# Minibinder mutants against a Quercus ankyrin repeat protein

The target was the ankyrin repeat-containing protein BDA1-like from Quercus.

Target sequence: MEDERVEKLNQAARIVRLNQAALEGDINDFYDLIKEDVKLLEHIDELPFVETPLHKVASATETHIPFAMEMLRLKPSFVRKLNPDGLSPIHVALLNGKTQVVRWLLKVDGDLVRVKGREGMTPLHDAAATEDHLDLLVEFLKVCPDSIEDVTIRNETALHVAVKCKKLEAFKHLVERLQQNKSKNTMLWKRKILNWKDEEGNTVLHVAVSTNQPEASSLLFSIIY

Starting minibinder sequence: GYSKEQRKLLKRIDLFSEVYEVFEARLDKIQKANGEDADEQIDRLYAIFDKQMDEVMNHEFKD

Structure prediction before any mutation:
Amino acid sequence: MEDERVEKLNQAARIVRLNQAALEGDINDFYDLIKEDVKLLEHIDELPFVETPLHKVASATETHIPFAMEMLRLKPSFVRKLNPDGLSPIHVALLNGKTQVVRWLLKVDGDLVRVKGREGMTPLHDAAATEDHLDLLVEFLKVCPDSIEDVTIRNETALHVAVKCKKLEAFKHLVERLQQNKSKNTMLWKRKILNWKDEEGNTVLHVAVSTNQPEASSLLFSIIY
Amino acid sequence: GYSKEQRKLLKRIDLFSEVYEVFEARLDKIQKANGEDADEQIDRLYAIFDKQMDEVMNHEFKD
């Protein structure tokens, strides 16, 4: 009872130290913490919706990839862990403009483009909602082409998100990706995506026309026939 | 409200959606049956779909 309460306080203090080590990239203190509590990373992994040290690397002012590499070697599961805001490390890195961390994570696992965060948003959806990261959007589509099929909790593809947010350049890149393969199976795949209805029953073309976006509408009409 | 041009385009989009839904339902039946002539049936279905899409593209809507 008394011993168990003291150990829980010590564990909490070690988590605080671990997060500070991640922000600073302090590999020596990371190993000191692992020696003090060999189950520290496993205890963090058992928590639902937890801010892991990888999330801290994804938000840190300085990029500490060597620290992140060492932690993921010991606990690969952290790469998909959602924090209390419902964000995975790649979501956090993207939202904080940490493009080197995003690219490193893609080299670790390209399927991270399909990880669903809050409201079912994948990194592709987040990139489609803005023109701040067009290079990353193109890279996501190259690394994980199937991610263009993914939908949010509102049944929105990345195409819907780009049009709803009026991000024409992001939209053009998404359309270009759809058109790159013209095999019979690719044509069915393209038609399925272009005819996908969001929760209001609207296809991407319906959204483009109803929101009076003539360039997006014209492009969509040219590829639907 | 929507302009007259927007309303015409939205009606055309509704027709596109209707053609696609029929196509998808027929394709699903052919694939589930998986008969020996499935590839021939799918090719004919594509031809019907292309013709119907062309008809929708050329349809004249009233103001």

All structures and effects on binding described here were computed predictions, not laboratory measurements.

## 1. Leu10 to Tyr

Leu10, in the binder's first helix, rested against the target's His206 and Val209. The thing to know about its mutation to Tyr was that it greatly weakened the predicted interaction, so the starting design remained the parent sequence. The mutant could not be placed reliably on the target, perhaps because the aromatic ring needed more room than this helical surface offered.

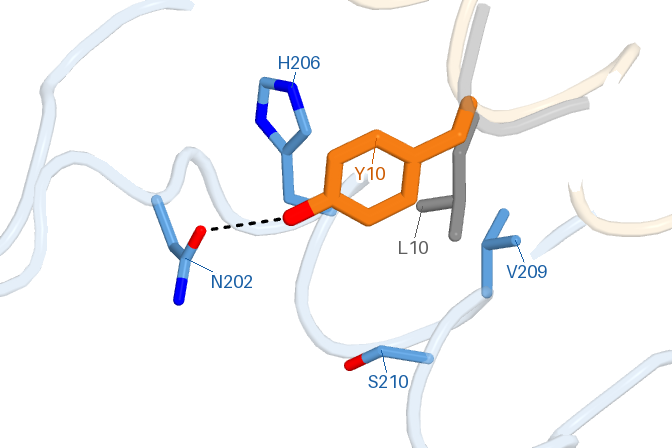
Leu10 to Tyr, with the old side chain gray, the new one orange, and target residues including His206, Val209 and Ser210 blue. Dashes in these pictures mark polar contacts in a single prediction; a bond that most other predictions lack is treated as absent in the text.

## 2. Gln6 to Asn

Gln6, a turn earlier in the same binder helix, hydrogen-bonded to the backbone of target Val209. The Asn mutant was predicted to lose affinity and was dropped. Its binding position was uncertain. Asn keeps the amide but is one methylene shorter, so it may have fallen short of that backbone.

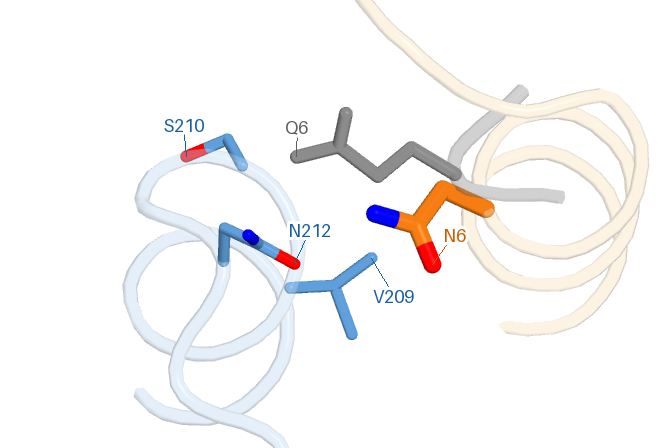
Gln6 to Asn beside target Val209, Ser210 and Asn212.

## 3. Ile13 to Lys

Binder Ile13, in the first helix, sat against target Leu205, His206, Val209 and Phe221. With Lys here, predicted affinity was far lower than for the parent sequence, which was retained. No dependable complex emerged. Burying a charged amine against this mostly hydrophobic patch was probably too costly.

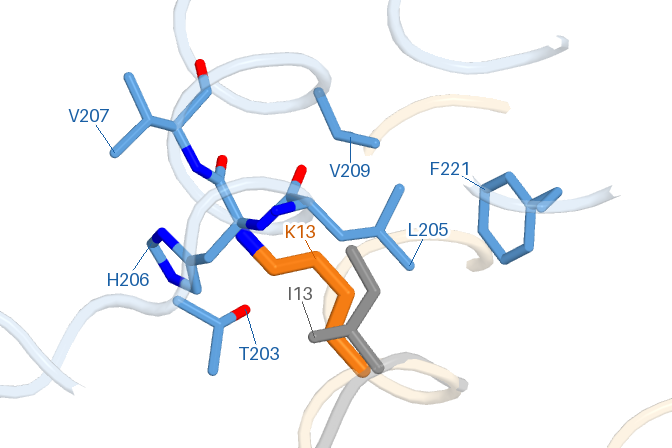
Ile13 to Lys, laid onto the parent sequence's pose, near target Leu205, His206, Val209 and Phe221.

## 4. Ser17 to His

Ser17, further along the binder's first helix, only grazed Lys197 in a target loop. The main point about mutating it to His was that the modelled interaction became much weaker, and the mutation was discarded. The mutant's placement was unreliable, and so light an original contact did not explain the loss. There may simply have been too little space for a ring.

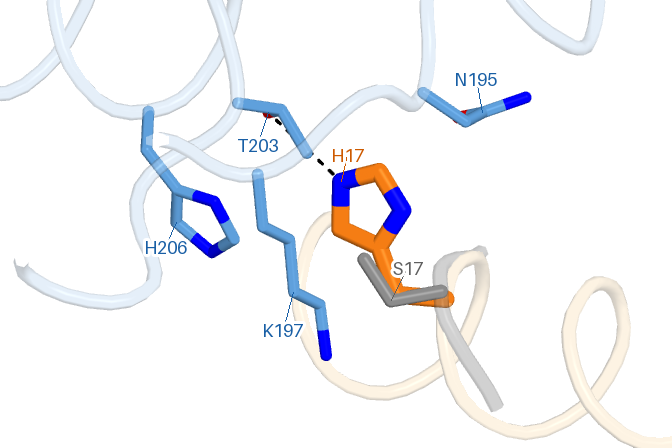
Ser17 to His among target Asn195, Lys197, Thr203 and His206.

## 5. Ile13 to Trp

This mutation put Trp where binder Ile13 met target Leu205, His206, Val209 and Phe221. The mutant was expected to lose a great deal of affinity and was not kept. Its contacts could not be assigned with confidence. Since Trp is largely nonpolar, the result suggested that size mattered here as well as hydrophobicity.

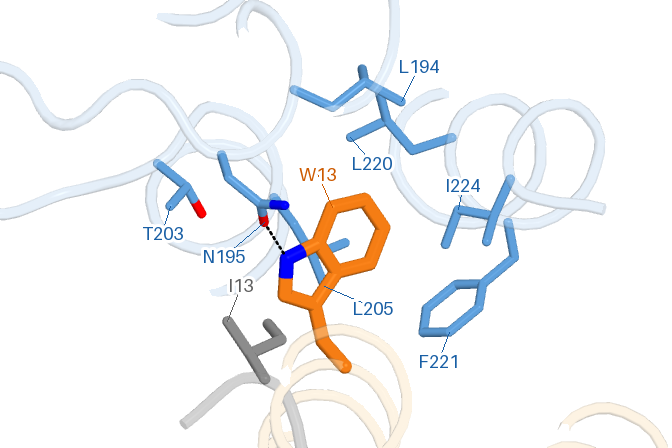
Ile13 to Trp with target residues including Leu194, Leu205, Phe221 and Ile224.

## 6. Gln6 to Ile

Ile replaced binder Gln6, the hydrogen-bond partner of the target's Val209 backbone. Computed affinity was lower than that of the parent sequence, which stayed in place. The bound arrangement was unclear, but a hydrocarbon side chain cannot form that bond. Together with the Asn mutant, this pointed to a need for both polarity and reach.

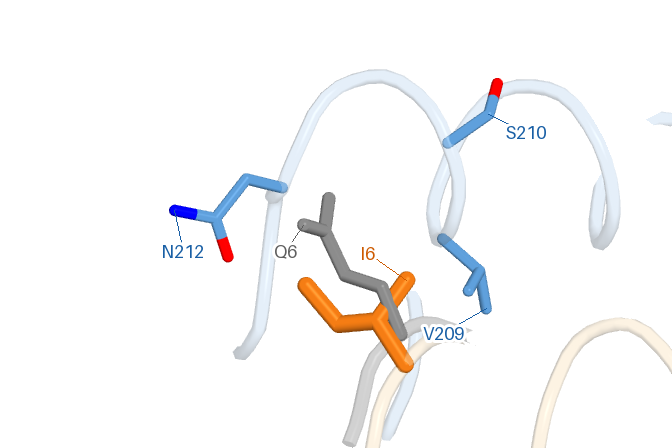
Gln6 to Ile near target Val209, Ser210 and Asn212.

## 7. Ile13 to Ala

Binder Ile13, in contact with target Leu205, His206, Val209 and Phe221, was next mutated to Ala. The thing to know about this mutation was that it strengthened the predicted interaction, and the mutant became the parent sequence.

Ala13 touched only Leu205 and His206. Elsewhere, binder Gln6 gained contact with target Asn212 and binder Leu10 with target Ser210, while binder Leu27 parted from target Leu188. A small nonpolar side chain may have let this end of the helix settle closer, which would also fit the losses with the larger Lys and Trp.

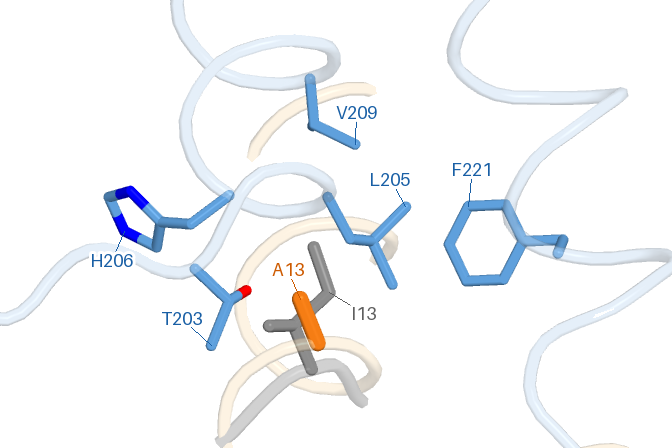
Ile13 to Ala facing target Thr203, Leu205, His206, Val209 and Phe221.

## 8. Phe23 to His

Phe23, in the binder's first helix, leaned on target Leu188. The His mutant was predicted to lose affinity relative to the new parent sequence and was set aside. His23 made no lasting contact with the target. Its smaller, more polar ring was probably a poorer partner for the leucine.

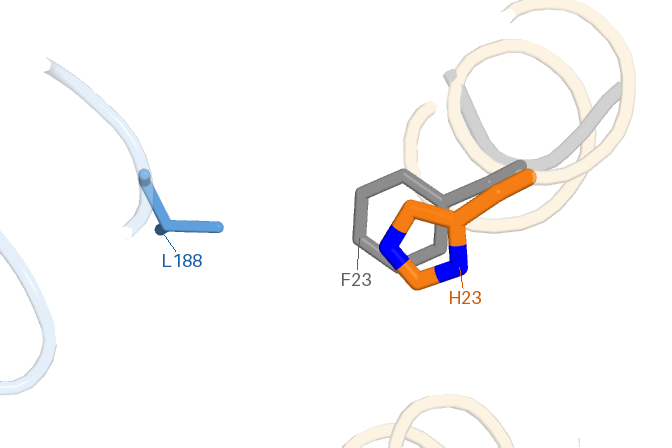
Phe23 to His next to target Leu188.

## 9. Glu21 to Gly

Glu21, also in the binder's first helix, formed a salt bridge with target Lys197. For the Gly mutant, modelled affinity was similar to that of the parent sequence, so Glu stayed.

Gly21 had no consistent target partner, while binder Leu27 regained its contact with target Leu188. The bridge may have been worth little, as is common for charge pairs exposed to water, or the regained contact may have offset its loss.

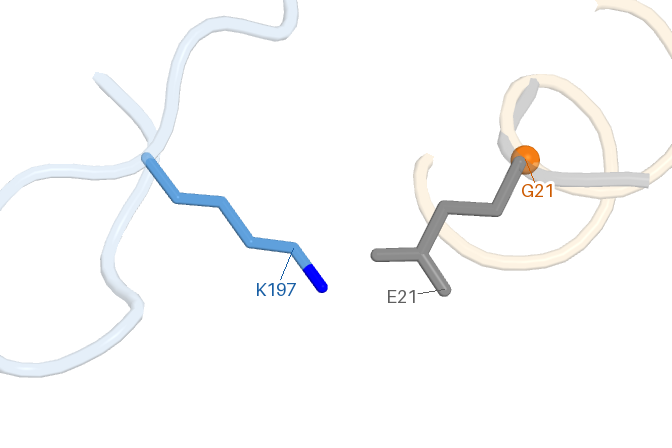
Glu21 to Gly beside target Lys197.

## 10. Leu10 to Glu

In the parent sequence, binder Leu10 now lay across target His206, Val209 and Ser210. What mattered about its mutation to Glu was that it sharply weakened the computed interaction, and Leu was retained. No trustworthy binding mode was found. A carboxylate likely paid heavily for shedding water beside Val209, and the earlier Tyr result was also consistent with a preference for a medium aliphatic side chain.

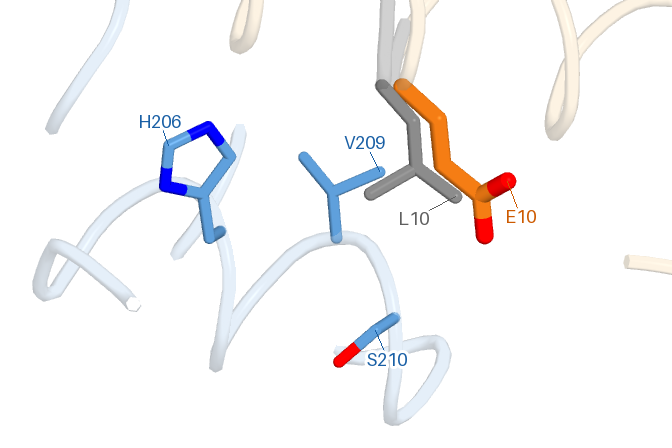
Leu10 to Glu with target His206, Val209 and Ser210.

## 11. Leu9 to Phe

The neighbouring binder residue, Leu9, nestled against target Val209 and Phe221. The Phe mutant was expected to suffer a large loss of affinity and was not carried forward. Its position on the target remained unresolved. Both side chains are hydrophobic, so the bulk and flat shape of the ring were the more likely cause.

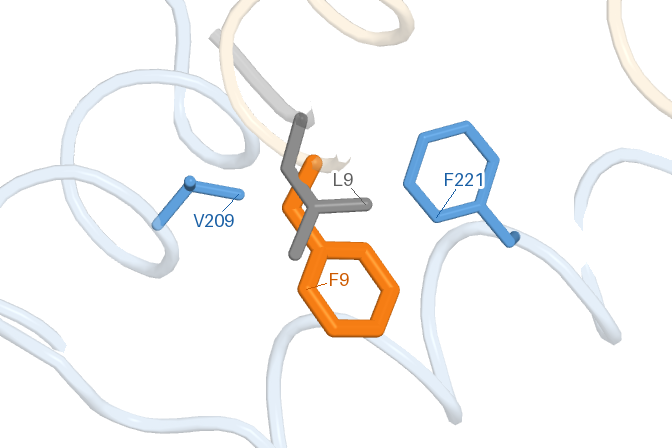
Leu9 to Phe alongside target Val209 and Phe221.

## 12. Tyr20 to Leu

Tyr20, in the binder's first helix, lay against target Arg191 and Asn195. With Leu in its place, predicted affinity fell far below that of the parent sequence, which was kept. The new contacts were too uncertain to interpret. A broad ring with a polar tip may have suited these polar neighbours better than a shorter, branched hydrocarbon.

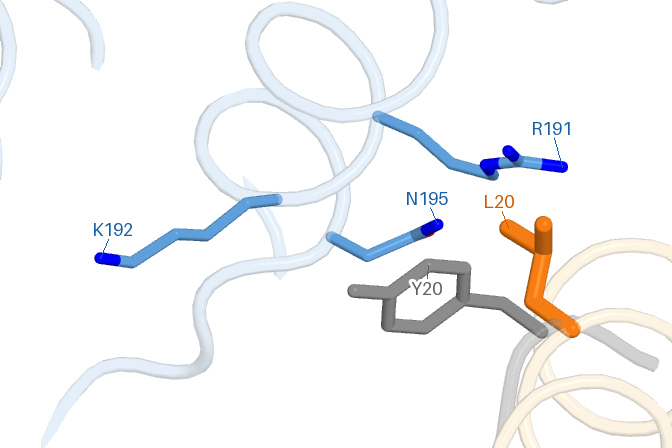
Tyr20 to Leu near target Arg191, Lys192 and Asn195.

## 13. Gln6 to Leu

Binder Gln6 by now touched target Asn212 as well as hydrogen-bonding to the Val209 backbone. The thing to note about its mutation to Leu was that it severely weakened the modelled interaction, so Gln stayed. The mutant had no well-defined placement. As with Asn and Ile, the likely problem was the absence of an amide able to reach the backbone.

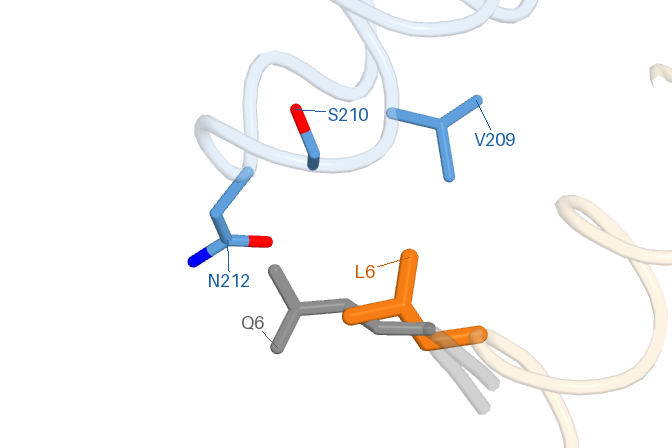
Gln6 to Leu with target Val209, Ser210 and Asn212.

## 14. Tyr46 to Met

Tyr46, in the binder's second helix, contacted target Leu188 in the parent sequence. The Met mutant was predicted to gain a great deal of affinity and became the parent sequence, carrying Ala13 with it.

Met46 touched target Lys184 and Arg191 as well as Leu188. Binder Tyr20 also reached target Lys192, binder Leu27 met target Leu188 again, and a backbone hydrogen bond linked binder Asp39 to target Lys184. Flexible Met may have fitted between the leucine and the aliphatic stems of the basic residues more closely than a rigid ring could.

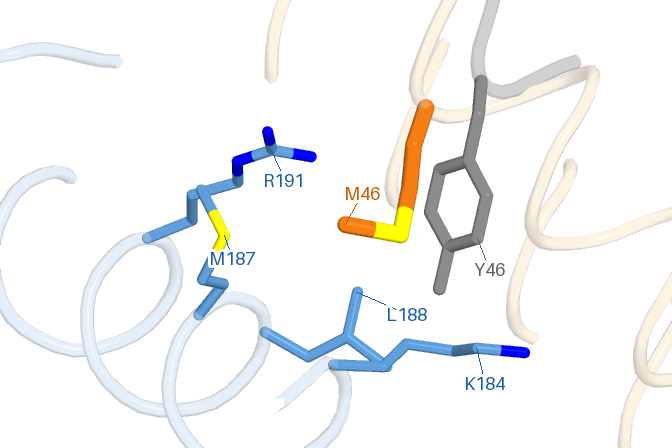
Tyr46 to Met among target Lys184, Met187, Leu188 and Arg191.

## 15. Asp43 to Asn

Asp43, in the binder's second helix, made a salt bridge with target Lys184. The Asn mutant's computed affinity was about level with that of the parent sequence, and Asp was retained. Asn43 hydrogen-bonded to the same lysine, suggesting that a neutral polar partner could stand in for the charge.

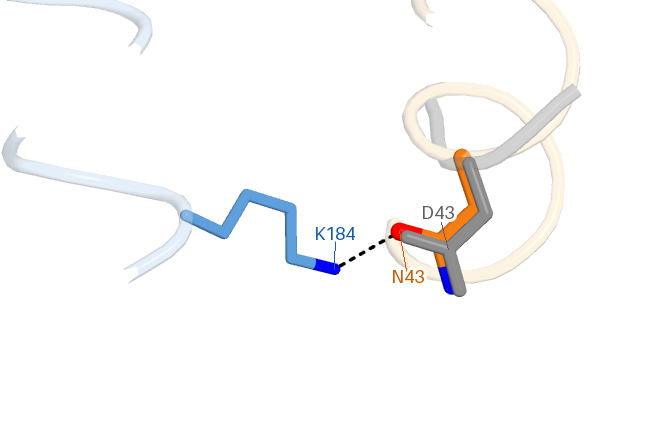
Asp43 to Asn beside target Lys184.

## The best design and what the predictions favored

The best design combined Ile13 to Ala with Tyr46 to Met and ranked far above the start in predicted binding.

Final sequence: GYSKEQRKLLKRADLFSEVYEVFEARLDKIQKANGEDADEQIDRLMAIFDKQMDEVMNHEFKD

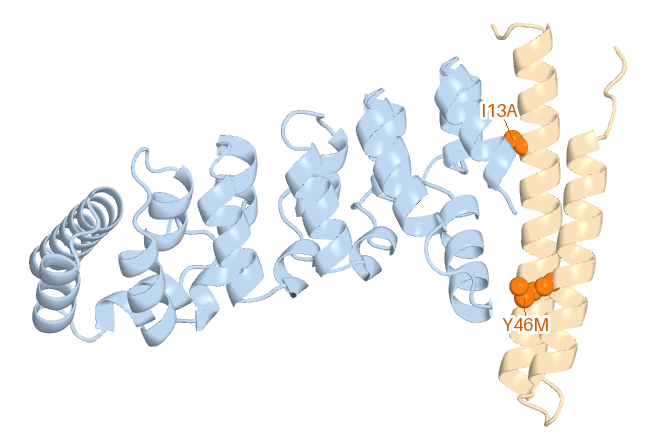
The whole final complex, with the target pale blue, the binder pale orange, and the Ala13 and Met46 side chains as orange spheres.

The final interface was confidently modelled and used both binder helices. Against the target patch of Leu205, His206, Val209 and Phe221, the predictions favored Leu at binder positions 9 and 10, a small nonpolar residue at 13, and Gln at 6 for its reach to the Val209 backbone. Around target Leu188 and Arg191, they favored aromatic Tyr20 and Phe23 on the binder's first helix and flexible Met46 on its second.

Binder Phe16 lay against target Leu205, Phe221 and Ile224, binder Asp50 paired with target Arg191, and binder Phe49, Met53 and Asp54 gathered around target Tyr225, although no mutant tested these positions. The salt bridges from binder Glu21 and Asp43 could each be given up with little predicted effect.

The predictions disfavored larger rings at binder positions 9, 10, 13 and 17, Glu at 10 and Lys at 13. They also went against a shorter or nonpolar side chain at 6, Leu at 20 and His at 23.